# Designing an antibody Fv against a DUF2087 protein

The target is a DUF2087 domain-containing protein from *Ornithinimicrobium*, possibly just one domain of it.

Target sequence: MSIDPTYPYAVPRTFQLAVPEPGCPRTATVLTEILLGDLRCRRRWLRHTQRLGGRQPNQAGVAWVLALTLWERGEIPESRRTLPRSLKDRVSRALNGRLVSASTLALFVDAFDMTEEQEQQLYAAWSADYADVPAGTEFSSLTWRSS

The site is mostly helical and rich in arginine, with leucines, acidic residues and neighbouring loops around it. The binder is an antibody Fv.

Starting design: VH: EVQLQESGPSLVKPSQTLSLTCSVTGDSNTNGFWSWIRKFPGNKLEYMGYIDDNDITEYHPSLKSRISITRDTSKNQYYLQLNSVTTEDTATYYCASDFGDVWGAGTTVTVSS VL: DIVLTQSPATLSVTPGDSVSLSCRASQSVGIELHWYQQKSHESPRLLIKYVDERESGIPSRFSGSGSGTDFTLSINSVETEDFGMYFCQQDKSYPDTFGGGTKLEIK

Folding the sequences together gives this model.
């Protein structure tokens, strides 16, 4: 492509693209809408915190709901009274639009007893985010929990 | 400290609408959500539904077609409306705050002709 | 809906006895099982949340145990103020449900 001569300077080749960090922003938006807007879900994480939340759900409260489910499955060996740092990190990544695994999203669906409609909304958002991820980006698991 | 008090009729005729008020007094520094629960003769408890501080509601599926929970923030009051009542709706009705921490005294409603 | 079955329906005891109240769920509720007390002419009162976490002001003679489908509320050395109804409640699966209750009464 030729450079338009009306510009005051040519655009350098090294300026062309900042490769954005891959993420799941559509997934984070849908997840946030469910956790704040569905009173059944909002009630569950509120039980573990004194904070009502704001534009995002309380991340520690959400992590506690996930921990209860993982404890029931026998997947975490720690006391249910001590929130694992890795679980809080998983919640932060999901809510802040970072890359998330299908297994993490399946955990949200199970732990909050989400409806089939909500699960399909999350899957559609996650699939759309995933289609935007550049080739060669690492992933953990691509398998979505079947109904 | 939060206190809850239910008010409304003690007798309602079948097919009419049951309307109850929950009045909230005391310290309410945090907004939570408020629920209606009823206790049938024979001591069976049923969770009817709840409303939050954004007027988002969730209702027990068996009641969804005839229940409405609303609020008036200027009066610090929450309302239950149950349409088309039958004798099977005879119960003691409670309002409750955040996760069942505080309950009202309850009001007994009899549905009879 | 998850059905919670409480047994026995009635426990008749003398003050000072130790008792256990059972709650069985029709499917697993993990540890999302809570206990309420209701005395005559009073409103329900939350005693224990998440199986074994006593609410503030609840005497240490009350304790809870279990997980999954089988849960127990224990009262060591029953006092006269403990007589009344006890209900279990789950909030793992929508809608929230209560057990049918156990009446603790004086022998």
């Amino acid at each position: 492509m030729s450079i338009d001569p009306t510009y005051p300077y040519a655009v350098p080749r090294t300026f062309q693209l900042a490769v954005p960090e891959p993420g799941c922003p559509r997934t984070a938006t849908v997840l946030t809408e469910i956790l704040l807007g569905d009173l059944r879900c909002r009630r569950r994480w509120l039980r573990h915190t004194q904070r009502l939340g704001g534009r995002q759900p309380n991340q520690a409260g959400v992590a506690w709901v996930l921990a209860l489910t993982l404890w029931e499955r026998g997947e975490i060996p720690e006391s249910r009274r001590t929130l694992p740092r890795s679980l809080k990190d998983r919640v932060s990544r999901a809510l802040n639009g970072r890359l998330v695994s299908a297994s993490t999203l399946a955990l949200f669906v199970d732990a909050f007893d989400m409806t089939e409609e909500q699960e399909q909304q999350l899957y559609a958002a996650w699939s759309a985010d995933y289609a935007d991820v550049p080739a060669g980006t690492e992933f953990s698991s691509l398998t979505w929990r079947s109904s | 400290e939060v206190q809850l008090q239910e008010s409304g009729p003690s007798l309602v005729k079948p097919s009419q609408t049951l309307s109850l008020t929950c009045s909230v007094t005391g310290d309410s520094n945090t907004n939570g959500f408020w629920s209606w629960i009823r206790k049938f003769p024979g001591n069976k408890l049923e969770y009817m539904g709840y409303i939050d501080d954004n007027d988002i509601t969730e209702y027990h599926p068996s009641l969804k077609s005839r229940i409405s929970i609303t609020r008036d923030t200027s009066k610090n009051q929450y309302y239950l409306q149950l349409n088309s009542v039958t004798t099977e709706d005879t119960a003691t009705y409670y309002c409750a705050s955040d996760f069942g921490d505080v309950w009202g005294a309850g009001t007994t409603v009899t549905v009879s002709s | 809906d998850i059905v919670l079955t409480q047994s026995p329906a009635t426990l008749s005891v003398t003050p000072g006895d130790s008792v256990s109240l059972s709650c069985r769920a029709s499917q697993s509720v993990g540890i999302e099982l809570h206990w309420y007390q209701q005395k005559s002419h009073e409103s329900p009162r939350l005693l224990i949340k998440y199986v074994d976490e006593r609410e503030s002001g609840i005497p240490s003679r009350f304790s809870g145990s279990g997980s999954g489908t089988d849960f127990t509320l224990s009262i060591n050395s029953v006092e006269t103020e403990d007589f009344g109804m006890y209900f279990c409640q789950q909030d793992k699966s929508y809608p929230d449900t209560f057990g049918g209750g156990t009446k603790l009464e004086i022998k």

All structures and binding outcomes here are computed, and nothing has been measured. Binder residues carry H: (heavy) or L: (light) and are numbered sequentially along each chain, while target residues have no prefix. Each mutant is made from, and compared with, the best design so far, called the template.

## Around the arginine-rich helix

H:Phe99 in CDR-H3 lies against Arg43, Leu46 and Arg47, and L:Tyr94 in CDR-L3 against Arg40. What follows from H:Phe99Tyr with L:Tyr94Asn?

Computed binding goes down sharply, and the complex cannot be placed reliably. The added hydroxyl may fit poorly, or asparagine may be too small to cover Arg40.

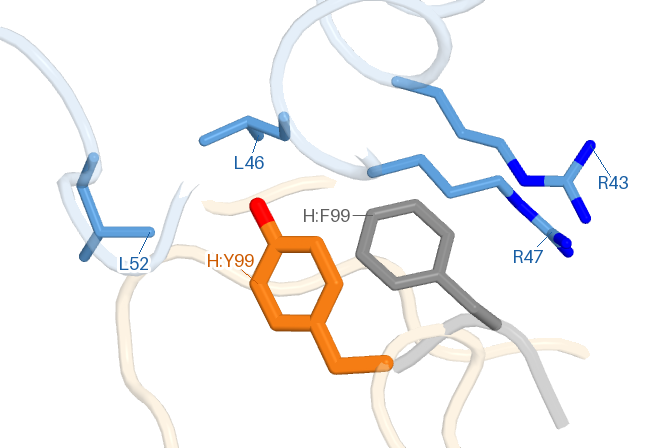
H:Phe99Tyr laid onto the template's pose near Arg43, Leu46 and Arg47, with the old side chain gray, the new one orange and target residues blue. In every panel, a dashed line is a polar contact in that particular model; some don't hold up in repeat predictions, and the text doesn't count them.

L:Glu32 in CDR-L1 forms a salt bridge with Arg44 and touches Leu68, while L:Asp91 in CDR-L3 pairs with Arg47. How do L:Glu32Val and L:Asp91Trp fare?

The mutant scores far below the template, with no dependable pose. Both arginines lose an acidic partner, and tryptophan may be too bulky, though the effects cannot be separated.

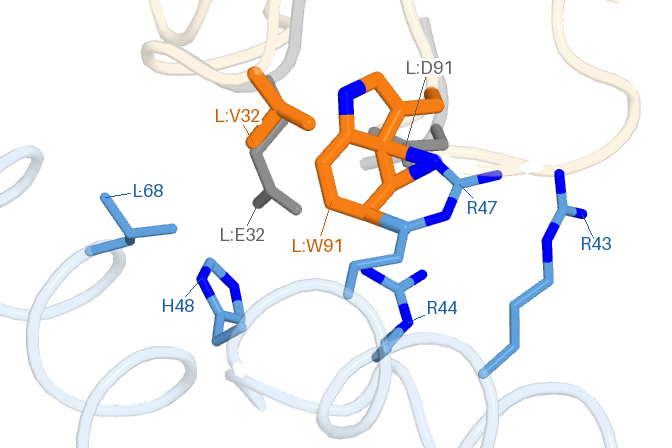
L:Asp91Trp and L:Glu32Val with Arg44, Arg47 and Leu68.

In CDR-H2, H:Asp52 touches Leu39 and pairs with Arg42, and H:Glu58 lies against Arg40, near the like-charged Asp38. L:Ser28 and the L:Gly30 backbone hydrogen-bond to Glu72. What about H:Asp52Asn, H:Glu58Thr, L:Ser28Glu and L:Gly30Leu?

The set is predicted to be damaging, and its pose is uncertain. Losing the Arg42 salt bridge or placing an acid beside Glu72 could each contribute.

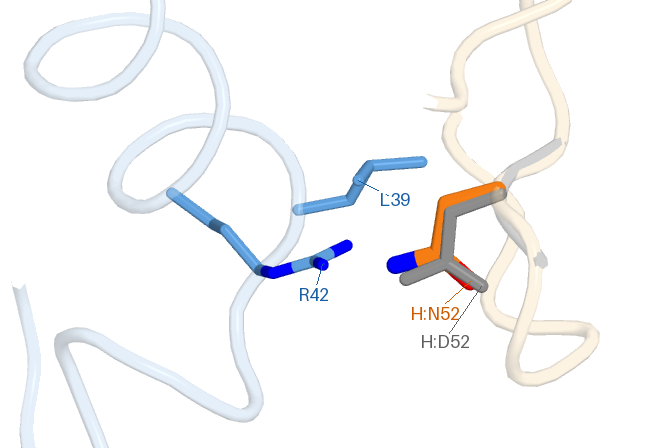
H:Asp52Asn laid onto the template's pose beside Leu39 and Arg42.

## The rim and the neighbouring core

H:Asn31 in CDR-H1 only grazes Leu52, as L:Ser93 in CDR-L3 does Asp113. What do H:Asn31Met and L:Ser93Pro do?

They are predicted to be tolerated, and the template stays. Methionine settles against Gln50, while proline remains marginal to Asp113. Nonpolar groups probably gain little beside these polar partners.

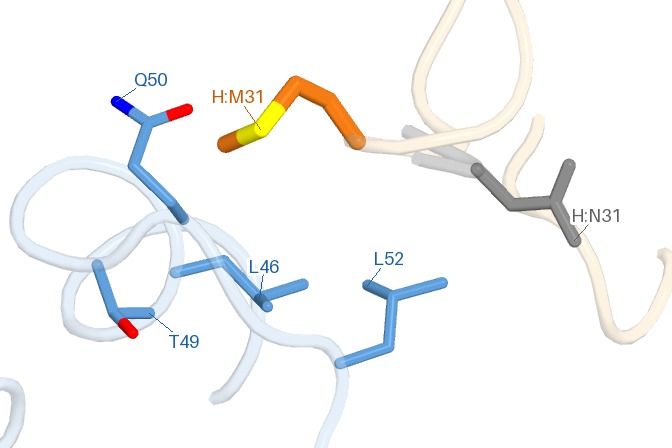
H:Asn31Met near Gln50 and Leu52, with the old binder laid onto the new pose.

H:Gly32 skims Leu52, H:Phe33 rests on Arg43 and Leu46, H:Asp53 pairs with Arg42, and H:Glu58 meets Arg40. What is the effect of H:Gly32Gln, H:Phe33Tyr, H:Asp53Asn and H:Glu58Asp?

This mutant comes out behind in the prediction, without a trustworthy pose. A hydroxyl near Leu46 or a shorter acid near Arg40 might be responsible, but no change is isolated.

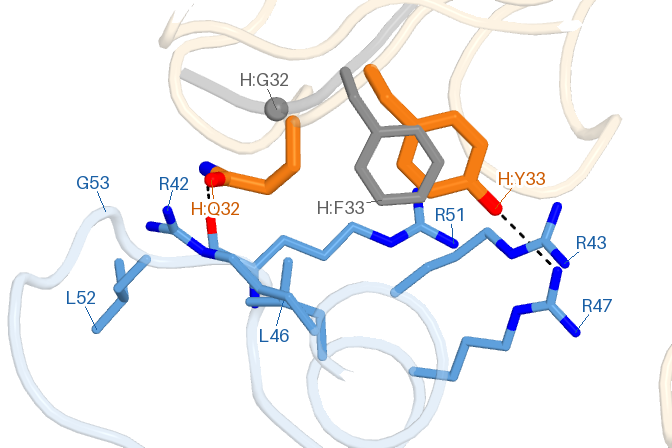
H:Phe33Tyr and H:Gly32Gln with Arg43, Leu46 and Leu52.

L:Val29 in CDR-L1 hardly reaches Glu72. Does L:Val29Tyr make a difference?

Computed binding holds about level. Tyrosine finds no lasting target contact, and small gains and losses elsewhere apparently cancel.

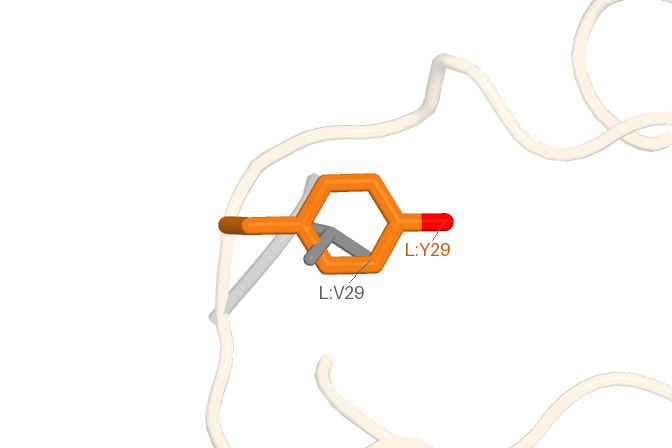
L:Val29Tyr, with no target residue close enough to draw.

H:Phe99 covers Arg43, Leu46 and Arg47, and L:Asp91 pairs with Arg47. What happens with H:Phe99Met and L:Asp91Glu?

The prediction hardly moves. Methionine keeps only the Arg47 contact, while glutamate preserves the salt bridge and also lies against that arginine. Position H:99 apparently needs no ring, and L:91 accepts either acid.

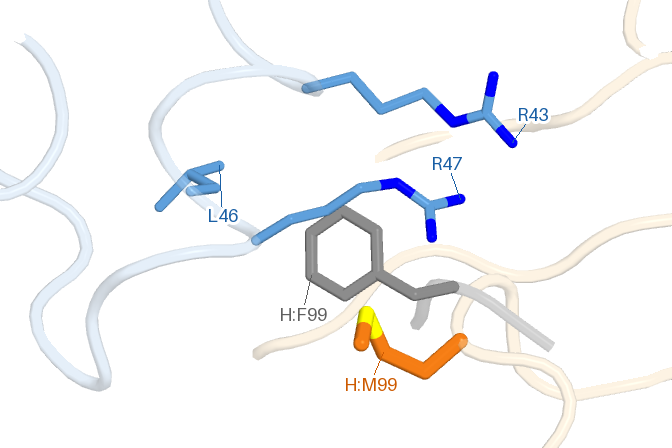
H:Phe99Met with Arg43, Leu46 and Arg47.

L:Ser93 sits just within reach of Asp113. What does L:Ser93Lys do?

Computed binding goes up greatly, and this mutant becomes the template. Lysine forms a salt bridge with Asp113. As the only change, it earns the credit, probably by supplying the length and positive charge that serine and proline lack.

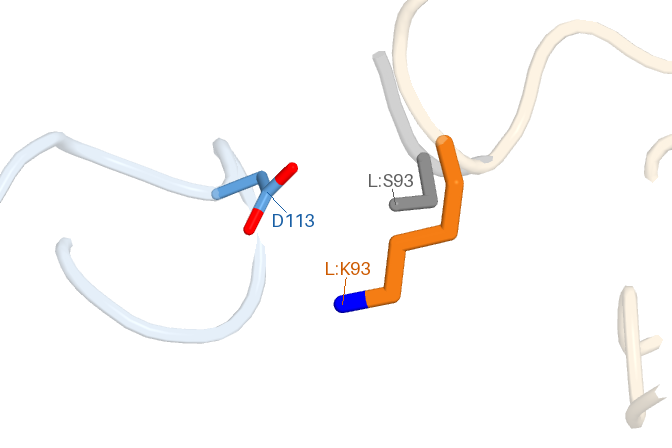
L:Ser93Lys with Asp113.

H:Gly32 brushes Leu52, and L:Asp52 in CDR-L2, initially paired with Arg80 and Arg81, has no stable contact in this template. How do H:Gly32His and L:Asp52Ser compare?

They are predicted to be advantageous, and both are carried forward. Histidine lies against Leu46 and Leu52, serine just reaches Arg80, and H:Glu58 gains a salt bridge with Arg43. The ring plausibly fills space left by glycine, although its contribution is not isolated.

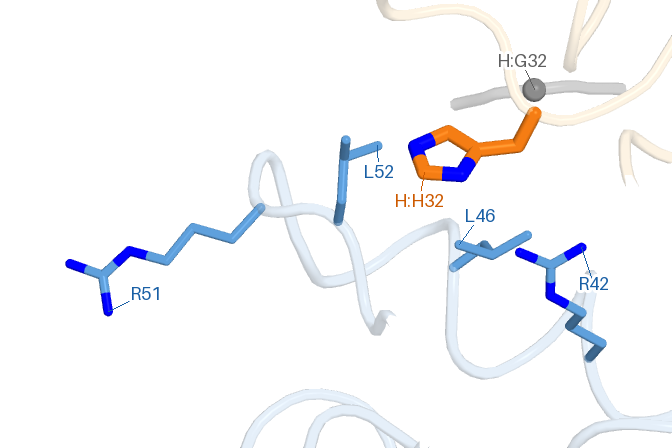
H:Gly32His with Leu46 and Leu52.

## Facing Arg42 and Arg44

H:Asn54 in CDR-H2 grazes Arg42, while L:Glu32 pairs with Arg44 and touches Leu68. What comes of H:Asn54Ser with L:Glu32Asn?

The pair is predicted to diminish binding. Neither new residue holds a target contact. The likelier cause is at L:32, where short, neutral asparagine no longer engages Arg44 or Leu68.

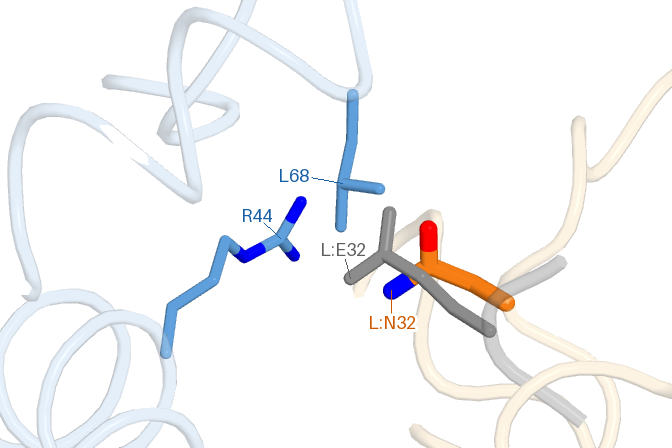
L:Glu32Asn with Arg44 and Leu68.

H:Ile56 skims Gly37 and Leu39, H:Phe99 covers Arg43, Leu46 and Arg47, L:Ile31 meets Leu68 and Trp71, and L:Lys92 pairs with Glu72. What do H:Ile56Glu, H:Phe99Leu, L:Ile31Leu and L:Lys92Arg produce?

The mutant comes out ahead in the prediction and becomes the template, in a shifted pose. H:Glu56 rests on Leu39, H:Leu99 keeps Arg47, and L:Leu31 adds Glu72 to its partners. L:Arg92 trades Glu72 for a salt bridge with Asp110, touches Asp113 and hydrogen-bonds to the Asp110 and Ala111 backbone. It also makes a backbone hydrogen bond with Arg44, despite their like charges. Arginine's many hydrogen-bond donors may explain the gain, but the credit belongs to the whole set.

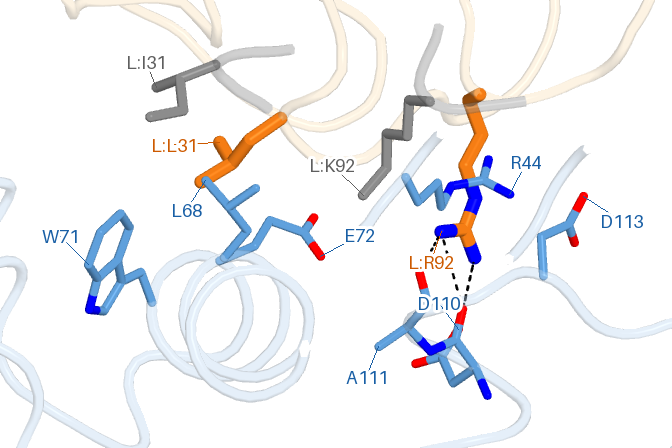
L:Lys92Arg and L:Ile31Leu with Leu68, Trp71, Asp110 and Ala111.

H:Thr30 in CDR-H1 now rests against Gln50. Does H:Thr30Lys matter?

Computed binding is essentially unchanged. Lysine keeps the same contact, and neutral Gln50 offers it no salt bridge.

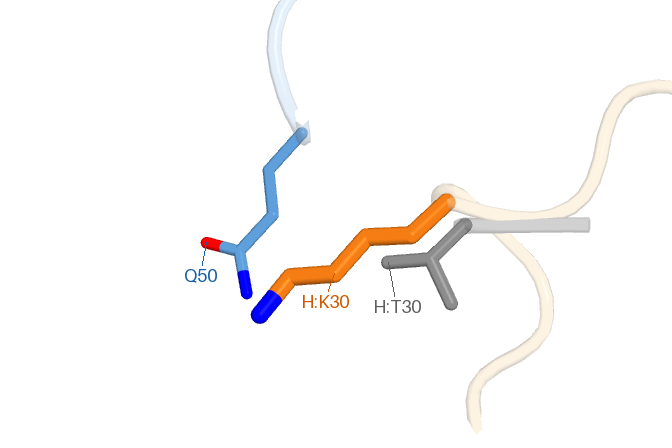
H:Thr30Lys with Gln50.

H:Asp53 pairs with Arg42, which H:Asn54 grazes. L:Arg92 engages Arg44, Asp110, Ala111 and Asp113, and L:Tyr94 covers Arg40. How do H:Asp53Thr, H:Asn54Gly, L:Arg92Lys and L:Tyr94Phe fare?

The mutant scores below the template. Threonine only skims Leu52 and glycine loses contact, though H:Glu56 picks up Arg42. Lysine retains just the backbone bond with Arg44, and phenylalanine merely brushes Arg40 and Arg43. The weakened CDR-L3 contacts are a plausible cause.

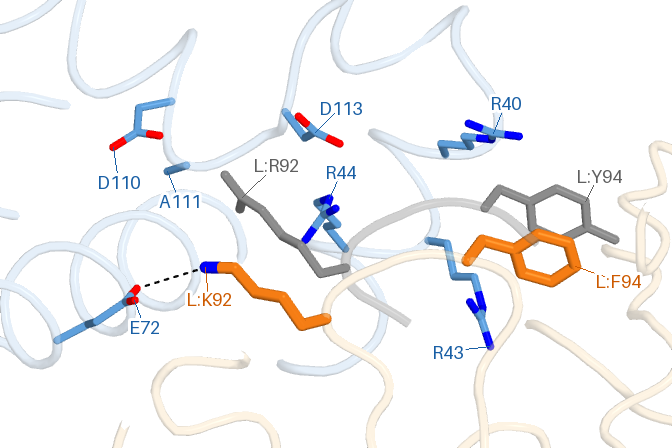
L:Arg92Lys and L:Tyr94Phe with Arg40, Arg44, Asp110 and Asp113.

## Surfaces beside Leu39 and Leu68

H:Tyr50 in CDR-H2 lies on Leu39 and Arg43, and L:Ser28 now scarcely meets Glu72. What about H:Tyr50Met with L:Ser28Leu?

Both are predicted to be tolerated, without displacing the template. Methionine keeps tyrosine's partners, suggesting that nonpolar bulk suffices, and leucine makes no lasting contact.

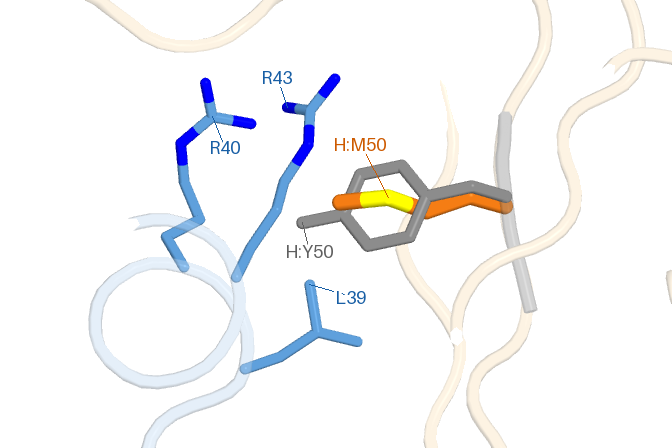
H:Tyr50Met with Leu39 and Arg43.

H:Asp53, L:Glu32 and L:Asp96 pair with Arg42, Arg44 and Arg43 respectively, and H:Glu56 touches Leu39. What follows from H:Asp53Arg, H:Glu56Asn, L:Glu32Tyr and L:Asp96Glu?

The mutant comes out roughly even in the prediction. H:Arg53 loses contact, H:Asn56 keeps Leu39, L:Glu96 preserves the salt bridge, and L:Tyr32 lies against Arg44 and Leu68. The H:Asp53 salt bridge therefore looks dispensable in this setting.

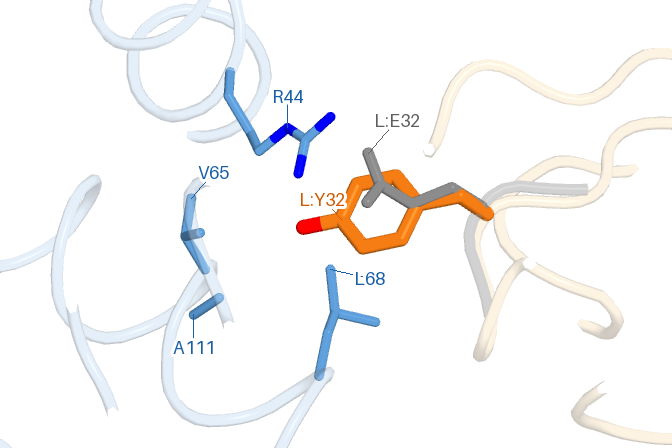
L:Glu32Tyr with Arg44 and Leu68.

In the template, H:Thr30 touches Gln50 and L:Glu32 pairs with Arg44. What do H:Thr30Lys and L:Glu32Tyr do together?

Computed binding again stays about the same. Lysine keeps Gln50, and tyrosine covers Arg44 and Leu68. Since H:Thr30Lys is neutral alone, the ring's packing appears to compensate for the lost salt bridge, which shorter asparagine or valine probably cannot do.

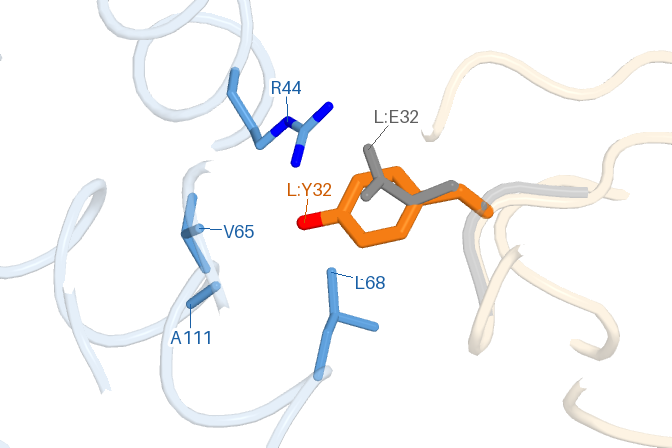
L:Glu32Tyr, from the mutant that also carries H:Thr30Lys, with Arg44 and Leu68.

## The whole interface

The best design carries H:Gly32His, H:Ile56Glu, H:Phe99Leu, L:Ile31Leu, L:Asp52Ser, L:Lys92Arg and L:Ser93Lys. Its computed binding is far above that of the starting design, and its interface is modelled with confidence.

Final design: VH: EVQLQESGPSLVKPSQTLSLTCSVTGDSNTNHFWSWIRKFPGNKLEYMGYIDDNDETEYHPSLKSRISITRDTSKNQYYLQLNSVTTEDTATYYCASDLGDVWGAGTTVTVSS VL: DIVLTQSPATLSVTPGDSVSLSCRASQSVGLELHWYQQKSHESPRLLIKYVSERESGIPSRFSGSGSGTDFTLSINSVETEDFGMYFCQQDRKYPDTFGGGTKLEIK

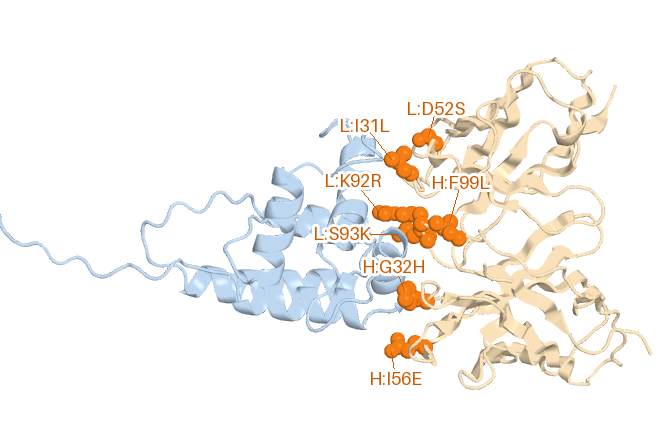
The final complex, with the target pale blue, the binder pale orange and side chains that differ from the start as orange spheres.

The predictions favor acids facing the arginine-rich helix: H:Asp52 for Arg42, H:Asp98 for Arg43 and Arg47, and aspartate or glutamate at L:91 for Arg47 and at L:96 for Arg43. Toward Asp110 and Asp113 they favor long, positive side chains. L:Lys93 has the clearest support, while the evidence for L:Arg92 comes from combined changes.

Packing completes the modelled interface, with H:His32 and H:Phe33 by Leu46, L:Leu31 by Leu68 and Trp71, and L:Tyr94 by Arg40. H:50 accepts tyrosine or methionine, H:99 phenylalanine, methionine or leucine, and L:32 glutamate or tyrosine.

The predictions argue against short, neutral residues at L:32 and, less firmly, against removing the acids at H:52 and L:91, replacing L:Tyr94, or putting tyrosine at H:33 or H:99. Changes tried at H:30, H:31 and L:29 offer no computed gain.